# Fitting a minibinder to serine acetyltransferase

The binder covers a largely hydrophobic, mostly helical surface of serine acetyltransferase from Bacilli, where leucines, isoleucines and phenylalanines are bordered by lysines and a short loop.

Target sequence: MKSLLYELKINSKISGLFIITYRFGNFVYYKVKVPLVRQLLMMIYYILDFFIMRLLGNSEIRAKCKIGTGLRIDHPYGIIIHNDATIGKNAIIRHQVTIGWSYSRKNGHGVPVIADNVEIGAGAKIIGNIHLGNNVKVGANAVVVNDVADYETVVGIPAQPLPSKINLD

Starting binder, 84 residues: SHMSKPALEAKLKRLKHEMMMKALQLIKPLFQIIGSIINAPDDPNSEEGKKKDKEFKAFVARFEQLPAQTADLNDQILAVIAAL

In silico complex, binder last:
Amino acid sequence: MKSLLYELKINSKISGLFIITYRFGNFVYYKVKVPLVRQLLMMIYYILDFFIMRLLGNSEIRAKCKIGTGLRIDHPYGIIIHNDATIGKNAIIRHQVTIGWSYSRKNGHGVPVIADNVEIGAGAKIIGNIHLGNNVKVGANAVVVNDVADYETVVGIPAQPLPSKINLD
Amino acid sequence: SHMSKPALEAKLKRLKHEMMMKALQLIKPLFQIIGSIINAPDDPNSEEGKKKDKEFKAFVARFEQLPAQTADLNDQILAVIAAL
């Protein structure tokens, strides 16, 4: 099991500021129930969020997000993660990634649910009521609008699985 | 098992005060963690680096322990409110 200390160790200084800001806000949002205390701590969180996430990093990773341990943010800039998103353990998220809500006739309404050990390339868009399996890799600038099975690498617009090794038979 | 309304209100005031004090205890370690991240030494193996790493670990440990401590106070406060 990975601790907050591990997360802060594996991230850059600015990414570390993102992580402590998010983890503090997440704790207050989910674990502090007394209204006046919650309001005080949320006010502190909103100040940190404004200066660190929005101003410094031009990003939105709100307290409500459910993100597992071991988060690594490689370049903490331009990251937008919807409030209702779920991301598993040991995710690697690069700059200019969007994880967002959408509607489609195939998948209905919703936000992505992302499993463990997922690596998300710079500029990728992961949109809608979809599931990304464990150990998925998302290529840079890919637009993911459909489910992705465990261990797949997806690229392109719309994102498709990379061909595995050449099938000679 | 039977508490008067004034006794319950006094208990509620004490519990809210204790909760506020616990919340304030969180603020200093939070800013110390932020400060330690910003001012991390170039050489983590120097004497200064080792000292800051020890301080950093202590702040993180305190931050991680406070959710359980505040949850117990939350439960006590809600129980008193329900009794009123």

Every structure and outcome here comes from computation, not from measurement. Each step makes substitutions in the binder and compares the result with the baseline, the best design so far.

## Step 1: N74L

Problem: What does N74L, in helix 2, do to predicted binding?

Solution: Predicted affinity decreases sharply, and the variant cannot be placed reliably. N74 hydrogen-bonds to the backbone of target K31 and touches K33. Leucine's side chain cannot make that bond, which may explain the loss.

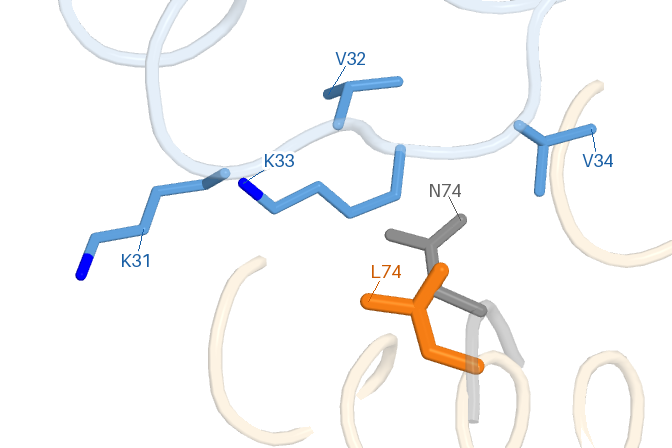
N74L near target K31, K33 and V34, with the old side chain gray, the new one orange and target residues blue. The close-ups each come from a single predicted structure, whose polar contacts are dashed; some don't hold up in repeat predictions, and the text doesn't count them.

## Step 2: F63I

Problem: How does F63I, also in helix 2, fare?

Solution: Predicted binding is weaker, with an uncertain pose. The F63 ring reaches target L4, I20 and F24. Isoleucine is hydrophobic too, but probably too small to span all three.

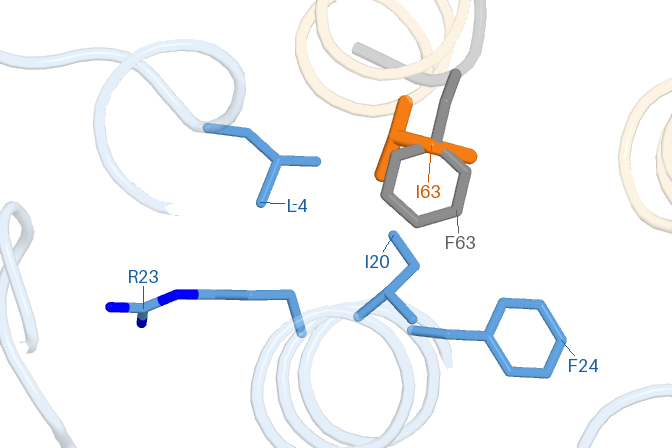
F63I beside target L4, I20 and F24.

## Step 3: I34D

Problem: What follows from I34D in helix 1?

Solution: The predicted effect is strongly negative, and no dependable complex emerges. I34 lies against target L17 and L48. Burying a carboxylate between these leucines would likely cost it water without offering a polar partner.

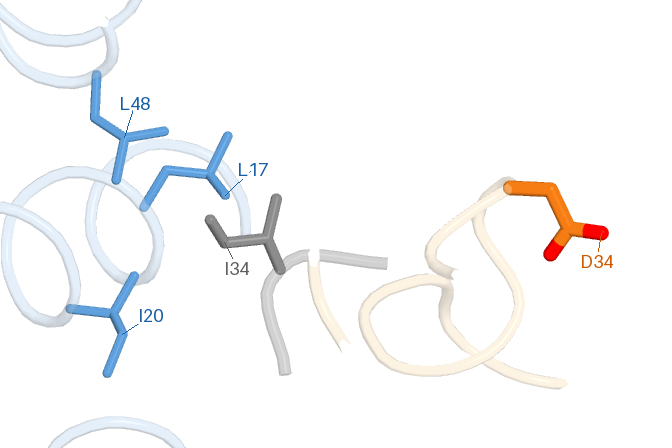
I34D with target L17, I20 and L48.

## Step 4: I37S

Problem: One helical turn along, what does I37S do?

Solution: The variant is predicted to bind more weakly, and its placement is doubtful. I37 rests on target K13 and L17. Small, polar serine presumably covers less of the leucine and of the lysine's hydrocarbon stem.

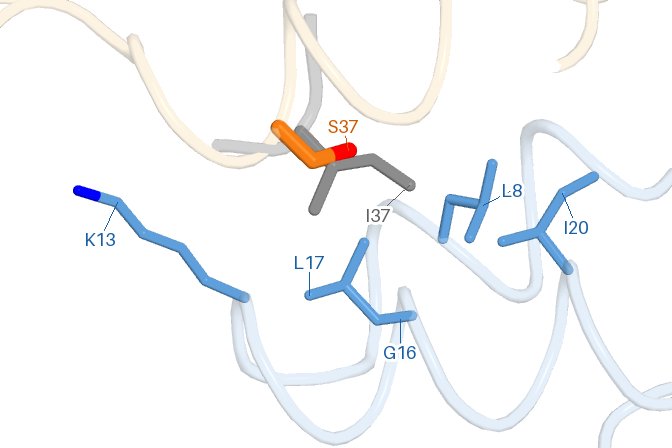
I37S near target K13, G16 and L17.

## Step 5: I37A

Problem: And what about I37A?

Solution: Predicted affinity decreases greatly, again without a trustworthy pose. Alanine is nonpolar, so lost reach toward target K13 and L17 looks like the shared trouble. The contacts do not explain why serine fares less badly.

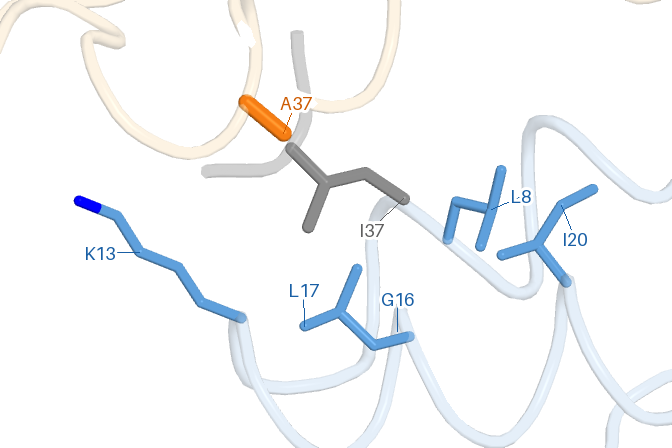
I37A near target K13, G16 and L17.

## Step 6: I37D+F63V

Problem: How does I37D+F63V, one substitution in each helix, compare?

Solution: The pair is predicted to be highly deleterious, leaving the binding mode unresolved. Aspartate puts a charge where isoleucine meets target K13 and L17, while valine replaces the ring bridging target L4, I20 and F24. Either could be responsible.

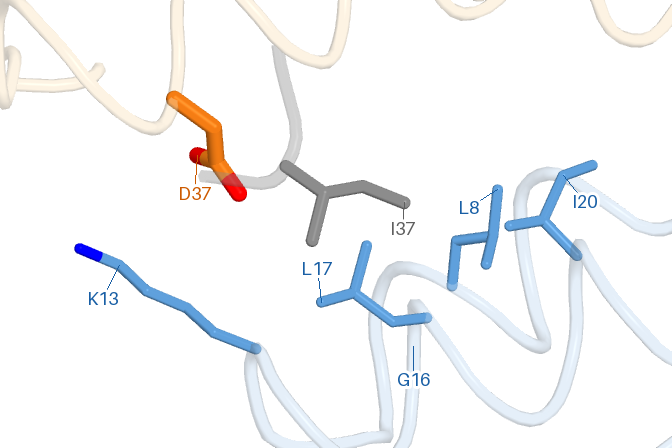
I37D, from I37D+F63V, with target K13, G16 and L17.

## Step 7: I34W

Problem: Back in helix 1, what does I34W bring?

Solution: Predicted binding is much weaker, with no reliable fit. Tryptophan is hydrophobic but may be too bulky for isoleucine's place against target L17 and L48. Together with I34D, this suggests that both size and polarity matter here.

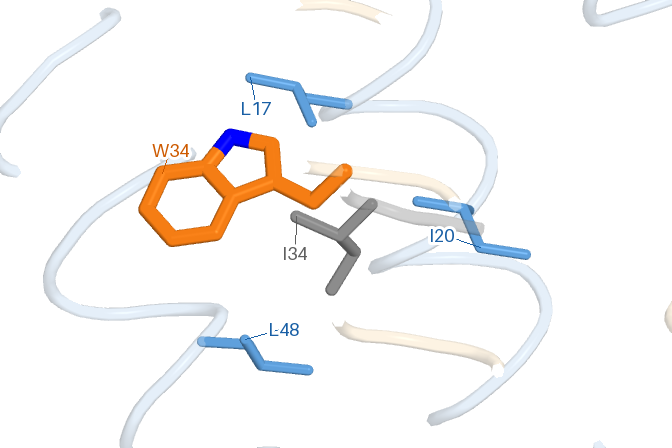
I34W beside target L17, I20 and L48.

## Step 8: I27Y+L30E

Problem: What happens with I27Y+L30E, both in helix 1?

Solution: The predicted effect is negative, and the pose is in doubt. I27 contacts target L41 and I44, while L30 contacts target I20, F24 and L48. A larger ring or a buried charge could disturb this oily patch, but their effects cannot be separated. The starting design remains the baseline.

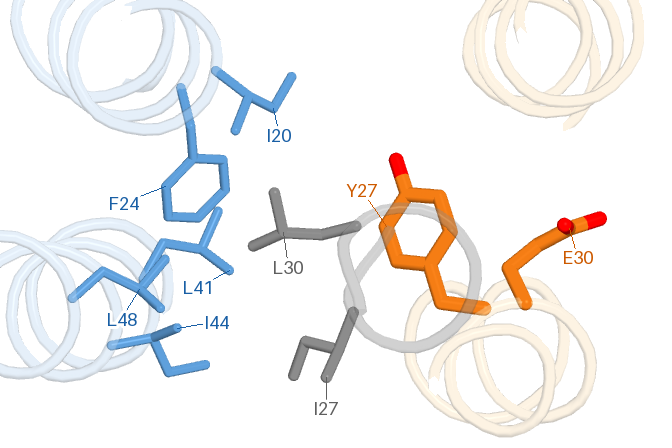
I27Y+L30E among target I20, F24, L41, I44 and L48.

## Step 9: L30I

Problem: What does L30I do on its own?

Solution: Predicted affinity increases, making this the new baseline. I30 keeps target I20 and F24 but loses L48, and the backbone of binder I38 gains a hydrogen bond to target K13. Moving the side chain's branch point may let the helix settle differently while staying hydrophobic.

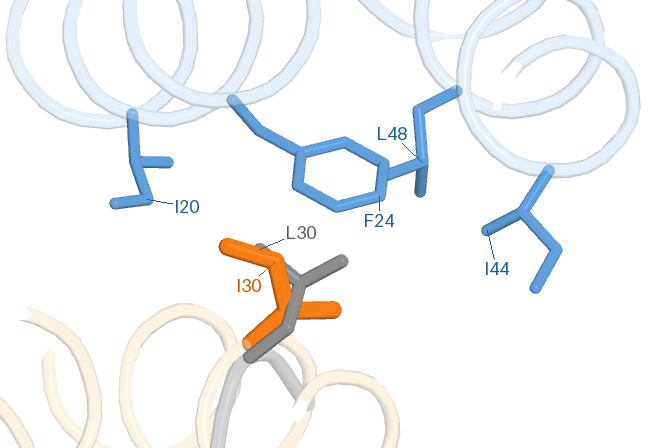
L30I with target I20, F24, I44 and L48.

## Step 10: I37V+N74T

Problem: How does I37V+N74T, spanning both helices, perform?

Solution: It is predicted to bind far more weakly and cannot be positioned with confidence. In the baseline, I37 touches target K13, G16 and L17, and N74 touches target K33. Both substitutions are chemically conservative but shorten the side chain. Lost reach at either site could matter.

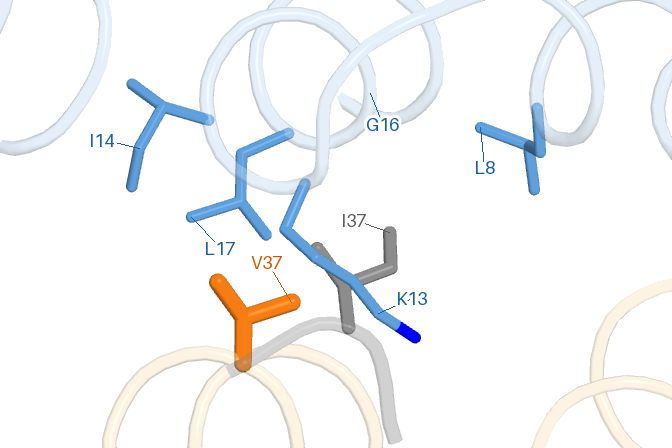
I37V, from I37V+N74T, near target K13, G16 and L17.

## Step 11: P67Q

Problem: What is the effect of P67Q, within helix 2?

Solution: Predicted binding is much stronger, and Q67 joins the baseline. Both proline and glutamine lie against target F27, and binder N74 gains a contact with target K31. So small a contact change hardly explains the gain. Proline lacks the backbone NH for helical hydrogen bonding, so replacing it may steady the helix.

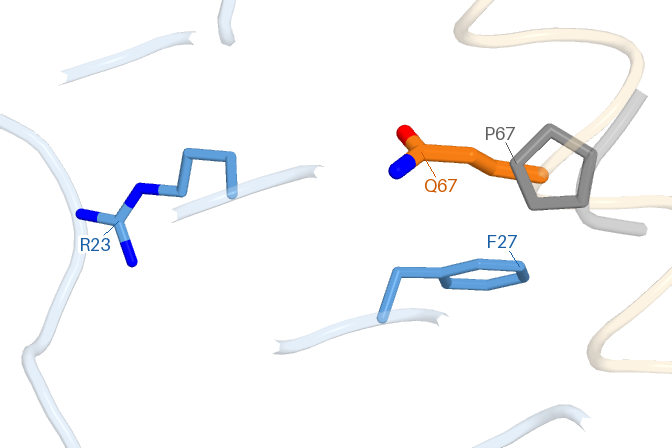
P67Q beside target R23 and F27.

## Step 12: T70I+I77V

Problem: Further along helix 2, what does T70I+I77V do?

Solution: The pair is predicted to be beneficial and is carried forward. I70 retains threonine's contact with target F27, offering the ring a more hydrophobic partner. V77 meets target V34, whereas the baseline's I77 has no consistent contact.

Helix 1 contacts shift too. Binder M19, M20 and A23 gain target V37, L36 and L41, respectively, while binder K16, M19 and L26 lose target V34, V32 and F27. Neither substitution can be credited alone.

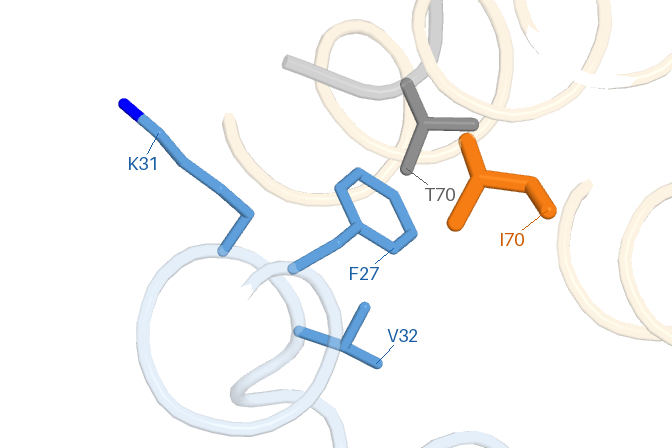
T70I, from T70I+I77V, with target F27, K31 and V32.

## Step 13: K57N+E64Q

Problem: What comes of K57N+E64Q in helix 2?

Solution: The predicted effect is neutral, so the baseline stands. N57 still touches target L5 and replaces a like-charge encounter with target K9 by a hydrogen bond. Q64 keeps target L4, while binder A71 loses target F27. The seemingly better pairing brings no net gain.

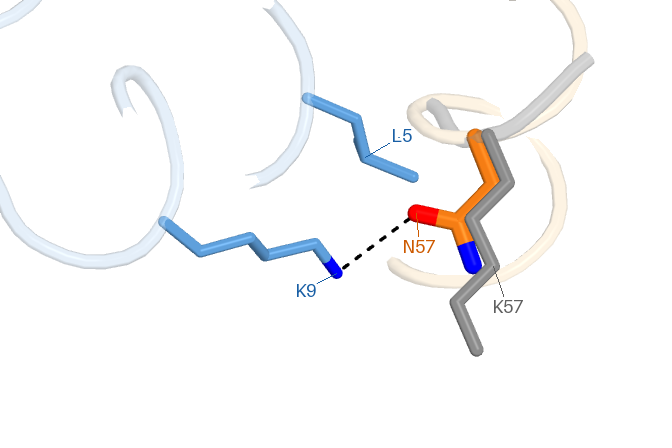
K57N, from K57N+E64Q, near target L5 and K9.

## Step 14: V60I

Problem: How does V60I, in the same helix, compare?

Solution: Predicted affinity is essentially unchanged, and the baseline keeps valine. The longer isoleucine adds target L8 to L4 and L5, but binder E64 loses target L4 and binder A71 loses target F27. These changes may offset one another.

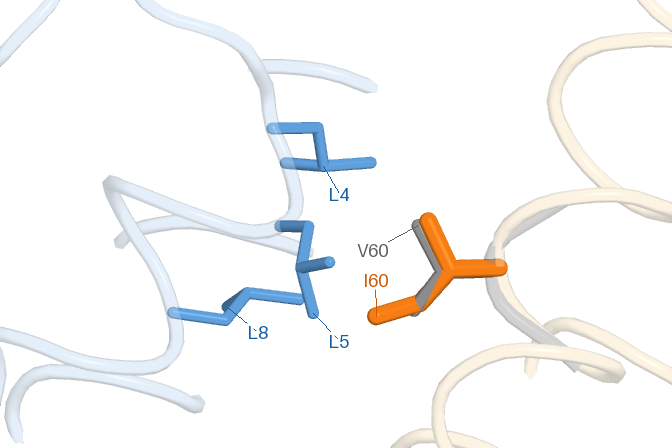
V60I against target L4, L5 and L8.

## Step 15: F56L

Problem: One turn earlier, what does F56L do?

Solution: It is predicted to bind about as tightly and is not adopted. Leucine keeps target L5 but gives up phenylalanine's contact with L8. Binder I38 gains target L17, while binder E64 and A71 lose target L4 and F27. The ring appears dispensable here.

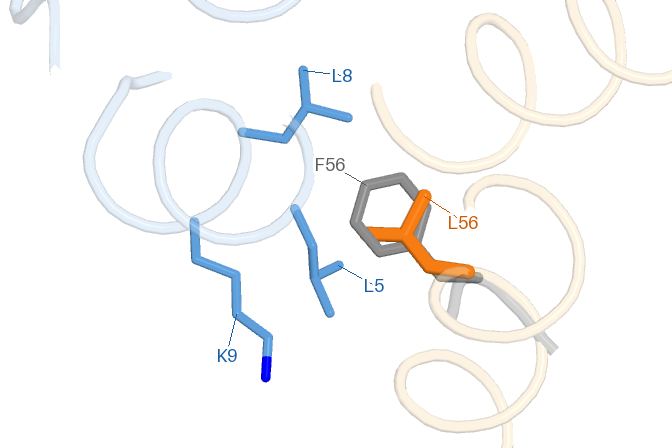
F56L with target L5, L8 and K9.

## What this target wants

The best design carries L30I+P67Q+T70I+I77V. It is predicted to bind much more tightly than the start, with a confidently modelled interface.

Final binder: SHMSKPALEAKLKRLKHEMMMKALQLIKPIFQIIGSIINAPDDPNSEEGKKKDKEFKAFVARFEQLQAQIADLNDQVLAVIAAL

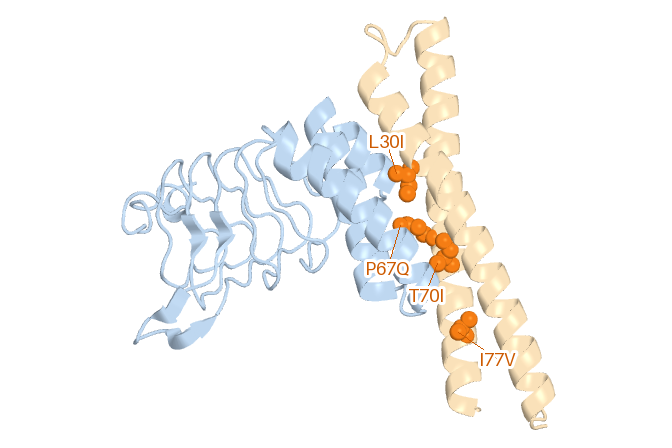
The final complex, with the target pale blue, the binder pale orange and side chains that differ from the start as orange spheres.

On binder helix 1, the predictions favor medium-sized hydrophobic side chains: isoleucine at 30 against target F24, at 34 against target L17 and L48, and at 37 across target K13, G16 and L17.

On helix 2, they favor F63's ring over target L4, I20 and F24, and N74's amide, which in the final model hydrogen-bonds to the backbone of target K31, K33 and V34. Glutamine is preferred to proline at 67, beside target F27, and I70 with V77 is favored as a pair. Binder positions 56, 57, 60 and 64 tolerate the substitutions tried.

The predictions argue against charge or great bulk at 34, shorter side chains at 37 or 63, and leucine in place of the hydrogen-bonding asparagine at 74.